User: The target is the tail protein from a viral metagenome, and the binder is a nanobody. What are the two sequences?

Model: Both chains are numbered sequentially from 1.
Target: MRKFIRTETVVATINIKNAAGTLVDPGTSILVTITDSAGTDVVDGAAMTKTSTGIYYYNYTPGAATVLGYYIIKYATIDGGLTTIKRDNFVLVA
Starting nanobody: QVQLVESGGGLVQVGGSLRLSCVVSGSDFDGEPVGWYRQAPGKRREMVADILEDGEILYAGSVKGRFTISRDNAKKTSYLQMNNVKPEDTGVYYCRLVNDDMYWGQGTQVTVSS
Every structure and outcome here is computed, not measured, so experiments could show different effects on binding.

User: Trial 1 combines D30E in CDR1 with R96V and V98L in CDR3. How does the trio compare with the start?

Model: It is expected to enhance affinity, and it becomes the best design so far. In the start, Arg96 makes only marginal contact with the target's Ser37 and Tyr70, while Val98 packs against Tyr70 and Ile72. After the change, Val96 sits firmly on Tyr70, and Leu98 keeps both of its neighbors and adds Asn89. Nearby, the binder's Tyr37 gains a hydrogen bond to the backbone of Tyr70, although Trp104 gives up its contact with Ala38. Residue 30 has no steady target contact before or after. A likely reason for the gain is the larger greasy surface against Tyr70, but the trial doesn't separate the three mutations.

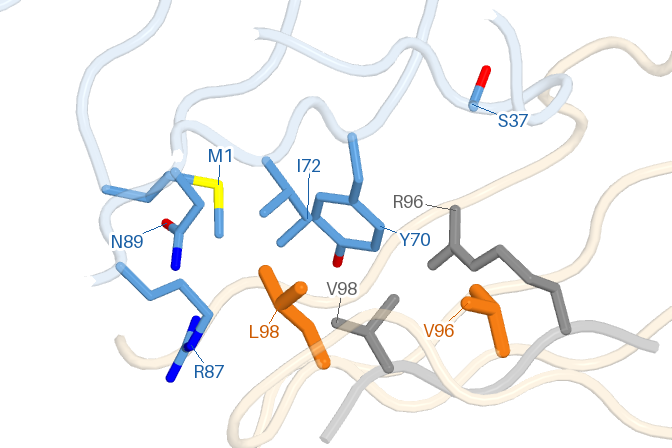
R96V and V98L near the target's Tyr70, Ile72 and Asn89, with old side chains in gray, new ones in orange and target residues in blue. The close-ups each come from a single predicted structure, whose polar contacts are dashed; the discussion ignores those that don't recur across predictions.

User: Trial 2 keeps those three mutations and adds I51G in CDR2. What does removing that side chain do?

Model: It is predicted to destabilize the complex severely, so Ile51 stays. The backbone of Ile51 hydrogen-bonds to Tyr70, and with glycine the model no longer finds a placement for the binder that it trusts. Glycine still has a backbone to offer, so the bond alone doesn't account for the loss. Perhaps the flexible glycine fails to hold this stretch of CDR2 in shape.

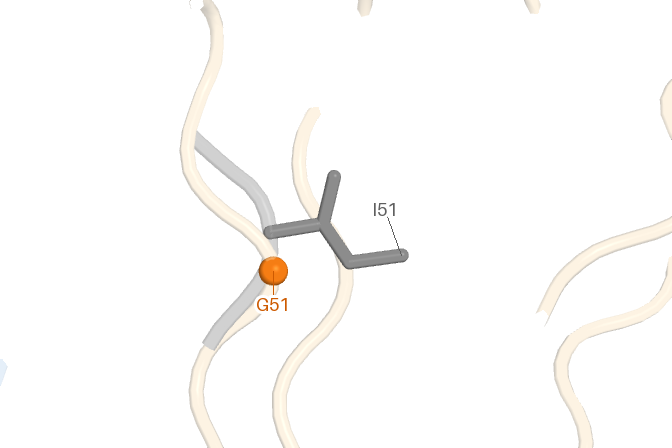
I51G in CDR2, where no target residue lies close enough to be drawn.

User: Trial 3 tries P33I in CDR1, replacing one nonpolar side chain with another. Proline is rigid and isoleucine is bulkier. Which matters here?

Model: The mutant scores far below the best design so far, and Pro33 is retained. Pro33 packs against the target's Met1 and Tyr70; with isoleucine, the predicted binding arrangement becomes unreliable. Since isoleucine is also greasy, hydrophobicity by itself seems not to be enough. Proline's rigid, compact shape may be what suits this spot.

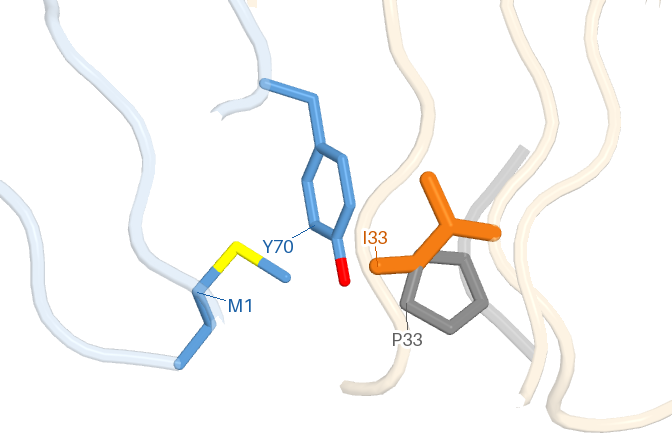
P33I beside the target's Met1 and Tyr70.

User: Trial 4 returns to residue 98, now leucine, and makes it L98K. How does a long, positively charged side chain fare?

Model: It is expected to be a much weaker binder, so the leucine remains. Leu98 lies against Tyr70, Ile72 and Asn89, and no dependable pose survives the swap. The probable problem is charge: lysine would have to bring it into a largely greasy contact.

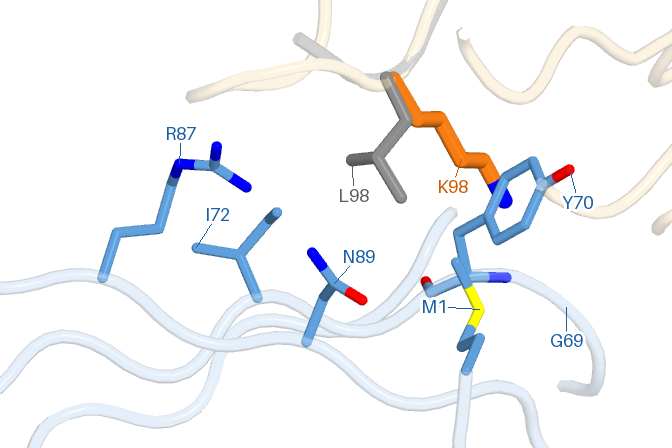
L98K laid onto the earlier design's pose, near the target's Tyr70, Ile72 and Asn89.

User: Trial 5 is L52Y in CDR2. Leu52 touches the target's Lys3, Tyr70 and Val91. Does a large aromatic ring work there?

Model: The model expects it to reduce affinity sharply, and Leu52 is kept. The tyrosine version has no trustworthy placement on the target, so its new contacts can't be read. Tyrosine is bulkier than leucine and carries a polar hydroxyl, and either feature could disturb the packing.

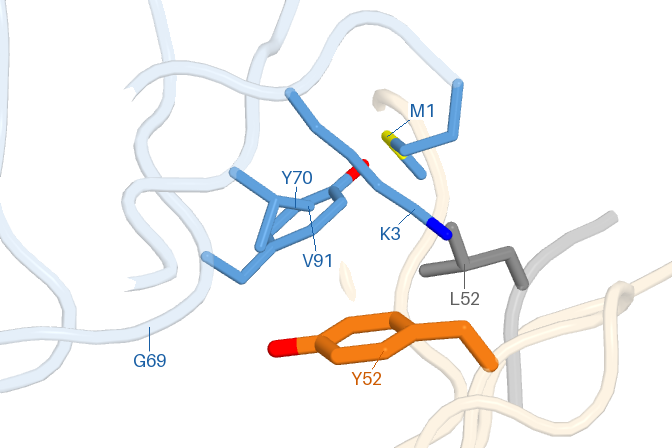
L52Y beside the target's Lys3, Tyr70 and Val91.

User: Trial 6 pairs D50Q in CDR2 with V96T in CDR3. Both residues pack against Tyr70. What happens when one loses its charge and the other turns polar?

Model: Together they are predicted to destabilize the complex by a wide margin, and neither is carried forward. The binder's position becomes uncertain, leaving no reliable replacement for the two Tyr70 contacts. Threonine is close to valine in size but more polar, which may weaken greasy packing; glutamine lacks aspartate's negative charge. The pair doesn't show which change does the harm.

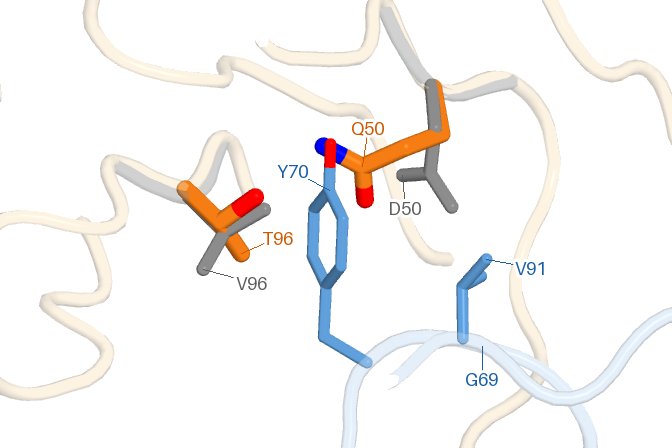
D50Q and V96T laid onto the earlier design's pose, near the target's Tyr70.

User: Trial 7 joins E53L in CDR2 with D101Q in CDR3, so two acids disappear. What were they doing?

Model: The double mutant scores far below the best design so far, which keeps both acids. The side chain of Glu53 hydrogen-bonds to the backbone of Met1 and also packs against that residue, while Asp101 forms a salt bridge with Lys74. Leucine cannot make the hydrogen bond, and uncharged glutamine cannot make the salt bridge. Losing either could contribute to the collapse of the predicted pose, but the trial doesn't say how much each matters.

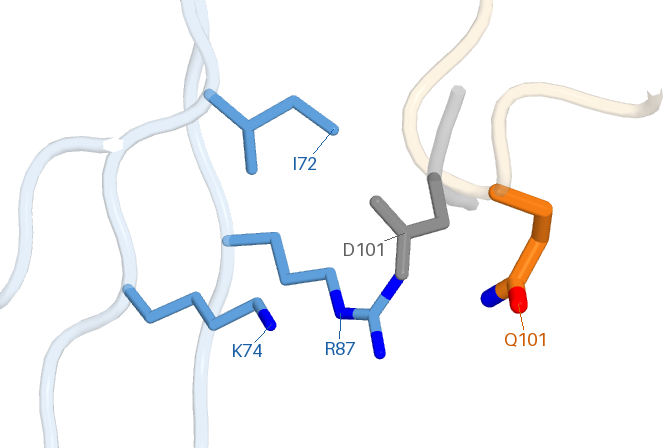
D101Q near the target's Lys74, Ile72 and Arg87.

User: Trial 8 changes the same CDR2 position more gently: E53D keeps the negative charge and shortens the side chain. Is the contact with Met1 affected?

Model: This mutation is expected to enhance affinity, and Asp53 joins the best design so far. The contacts look the same as before: the shorter acid still hydrogen-bonds to the backbone of Met1 and packs against it. They show that aspartate can do glutamate's job here, but not why it does better.

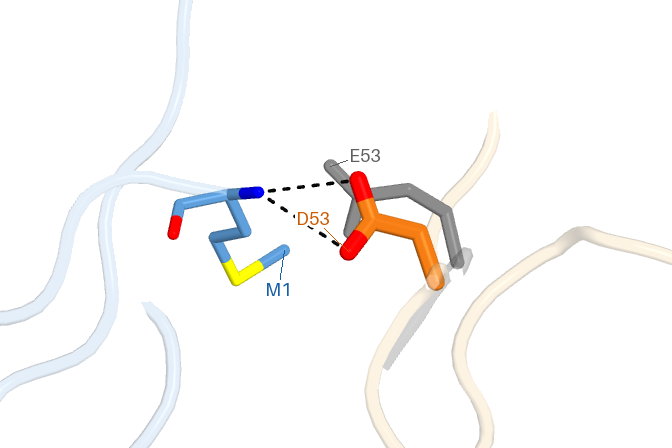
E53D beside the target's Met1.

User: Trial 9 starts from that design and makes D53S in CDR2, plus L98D and D101G in CDR3. What does this mix do?

Model: It is predicted to be a far weaker binder, and all three mutations are dropped. Before them, Asp53 holds Met1, Leu98 packs against Met1, Tyr70, Ile72 and Asn89, and Asp101 bridges to Lys74. Afterward, the model has no firm view of how the chains meet. Aspartate at 98 puts a charge into greasy packing, and glycine at 101 removes one from beside a lysine. Both are plausible sources of trouble, but the effects are not separated.

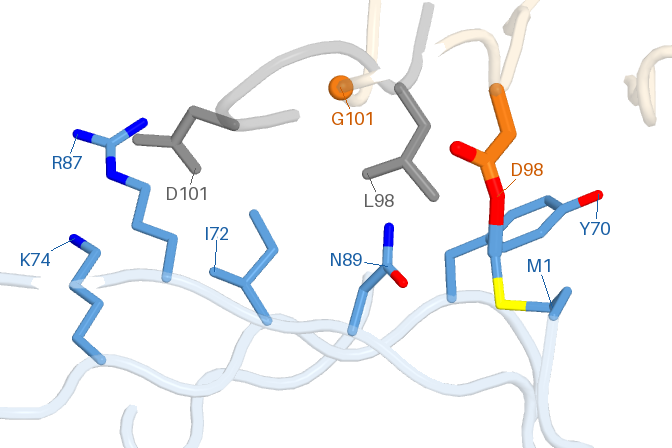
L98D and D101G near the target's Met1, Tyr70, Ile72, Lys74 and Asn89.

User: Trial 10 uses L52I in CDR2 and L98Y in CDR3. Isoleucine is the same size as leucine but branches differently, and tyrosine adds a ring. Can the interface accommodate both?

Model: Not according to the model, which puts the pair far below the best design so far; both leucines stay. Leu52 covers Lys3, Tyr70 and Val91, and Leu98 covers Met1, Tyr70, Ile72 and Asn89. With both replaced, that packing is no longer confidently reproduced. Side-chain shape may matter at these positions, though either mutation could be the main cause.

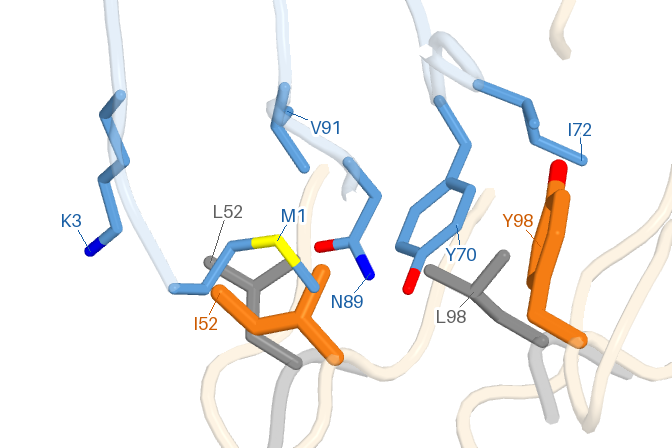
L52I and L98Y near the target's Lys3, Tyr70, Ile72, Asn89 and Val91.

User: Trial 11 brings together P33A in CDR1 with L98I and D100S in CDR3. How do these smaller or reshaped side chains do?

Model: They are expected to reduce affinity greatly, so none is kept. Pro33 packs against Met1 and Tyr70, Leu98 sits in its greasy patch, and Asp100 offers a backbone hydrogen bond to Arg87. The triple mutant has no well-defined predicted interface. Alanine provides less surface than proline, and serine lacks aspartate's charge near an arginine, but the blame can't be divided among the three.

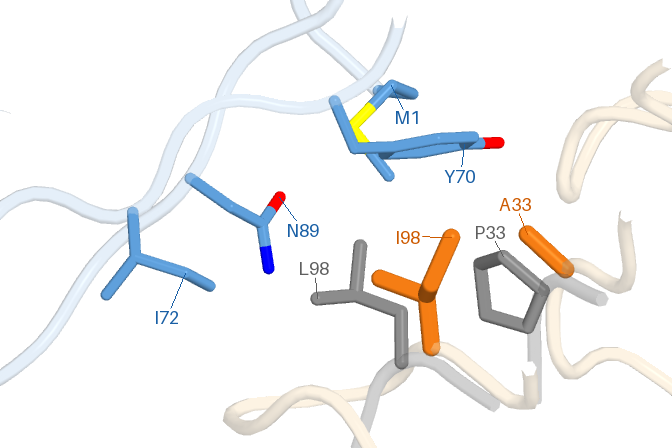
P33A and L98I near the target's Met1, Tyr70, Ile72 and Asn89.

User: Trial 12 is L52A, which trims the CDR2 leucine to a small nonpolar stub. Is a greasy character enough at this position?

Model: It appears not: the mutation is predicted to destabilize the complex strongly, and Leu52 remains. Alanine is too short to replace leucine's coverage of Lys3, Tyr70 and Val91, and the modelled binding arrangement is lost. Missing greasy surface is the simplest explanation. Together with L52Y, this suggests that both a larger and a smaller side chain are poorly tolerated.

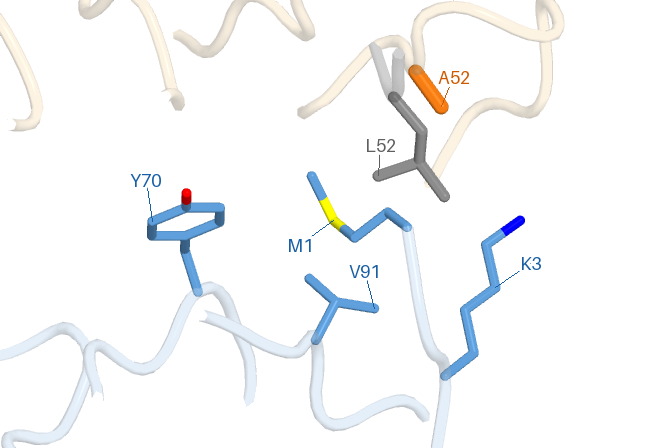
L52A beside the target's Lys3, Tyr70 and Val91.

User: Trial 13 goes back to residue 51 with I51H. Histidine has a real side chain, unlike glycine, but a polar one. Does it serve?

Model: The histidine version is expected to be a much weaker binder, and Ile51 stays in place. As with glycine, the model can't place the binder with any assurance, even though the original hydrogen bond to Tyr70 comes from the backbone. Ile51's side chain has no listed target contact, so its greasy bulk may matter mainly for supporting the loop.

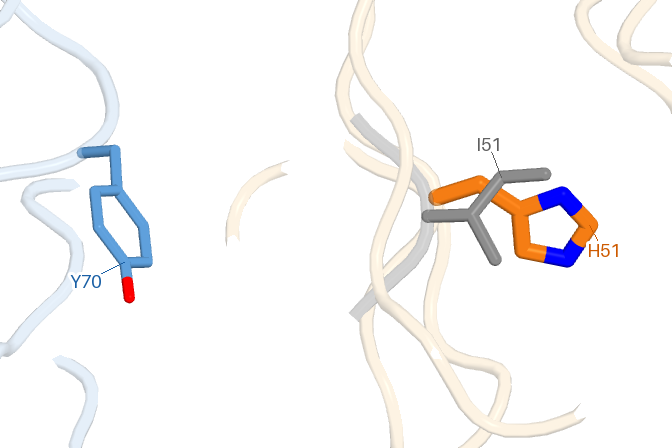
I51H near the target's Tyr70.

User: Trial 14 makes D28T and E32K, both in CDR1. One removes a negative charge and the other reverses one. Do these residues meet the target?

Model: The pair scores above the best design so far and is carried forward, yet neither position has a steady target contact before or after. The contacts therefore don't explain the gain, and it can't be assigned to one mutation.

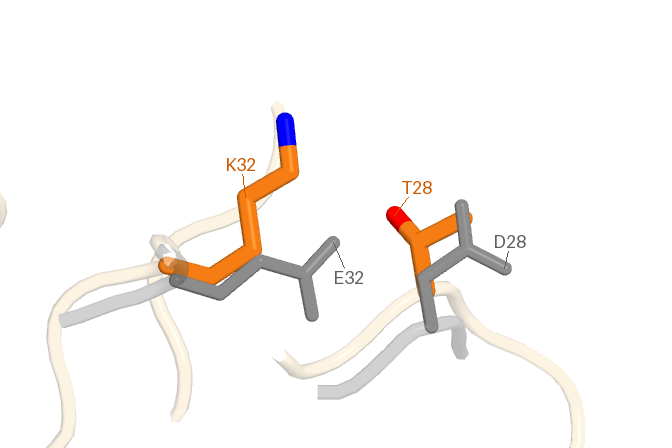
D28T and E32K in CDR1, with no target residue close enough to be drawn.

User: Trial 15 is M102L in CDR3. Met102 packs against Ser37, Tyr70 and Ile72. What does leucine change?

Model: It is predicted to stabilize the complex, and Leu102 enters the best design so far. Leucine keeps Tyr70 and Ile72 but loses Ser37. The improvement thus comes without a wider set of contacts. Leucine's stiffer side chain may suit the greasy pair better, but that is only a guess.

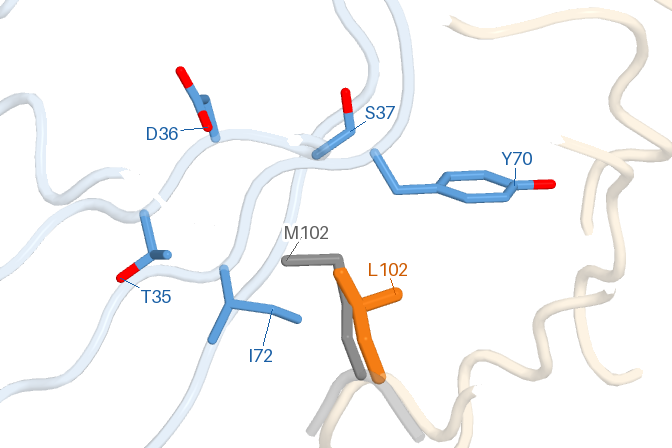
M102L near the target's Ser37, Tyr70 and Ile72.

User: Trial 16 combines D100E with L102E in CDR3. The first lengthens an acid, and the second puts an acid where leucine was. Where does that lead?

Model: The combination is expected to reduce affinity heavily, so both mutations are rejected. Asp100 has a salt bridge with Arg87, whereas Glu100 makes only fleeting contact with it. Leu102 packs against Tyr70 and Ile72, whereas Glu102 retains only Ile72. A lost charge pair and a charge placed in greasy surroundings both fit the result, but their shares are unknown.

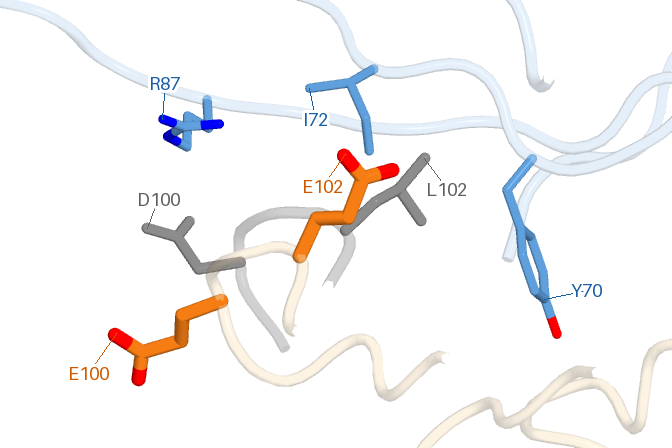
D100E and L102E near the target's Arg87, Tyr70 and Ile72.

User: Which design stands as the overall best, and what does it carry?

Model: It is the trial 15 design, with D28T, D30E, E32K, E53D, R96V, V98L and M102L. It is predicted to bind far better than the start.
Final nanobody: QVQLVESGGGLVQVGGSLRLSCVVSGSTFEGKPVGWYRQAPGKRREMVADILDDGEILYAGSVKGRFTISRDNAKKTSYLQMNNVKPEDTGVYYCVLLNDDLYWGQGTQVTVSS

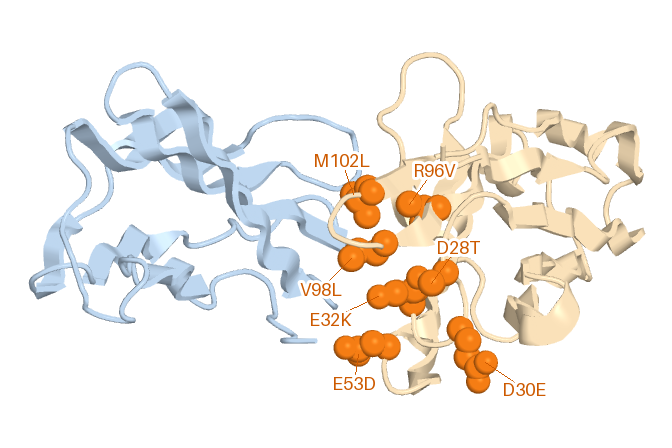
The whole final complex, with the target in pale blue, the binder in pale orange and the side chains that differ from the start as orange spheres.

User: So what does this target want from a binder?

Model: The predictions favor a greasy surface centered on the target's Tyr70, ringed by well-placed acids.

For the greasy part, they favor leucine at 52, 98 and 102, valine at 96 and proline at 33. At 52, tyrosine and alanine each fail alone; at 98, lysine does. Isoleucine also fails alone at 33. The case against isoleucine at 52 or 98, threonine at 96 and glutamate at 102 is weaker, because those came with other mutations. Ile51 also looks worth keeping, since both glycine and histidine fail there.

For the acids, aspartate at 53 is favored over glutamate for reaching the backbone of Met1. Aspartates at 100 and 101 suit the basic Arg87 and Lys74, and in the final model both pair with Arg87. Replacements at these two positions fare badly, but only in combinations. Asp50, against Tyr70, carries the same doubt.

Some contacts in the final model are never tested by mutation: Arg44 with Asp36, Glu56 with Lys3, and Tyr37 with the backbone of Tyr70. Keeping them is a sensible default. The CDR1 changes at 28 and 32 are a reminder that a predicted gain can come from residues that don't touch the target.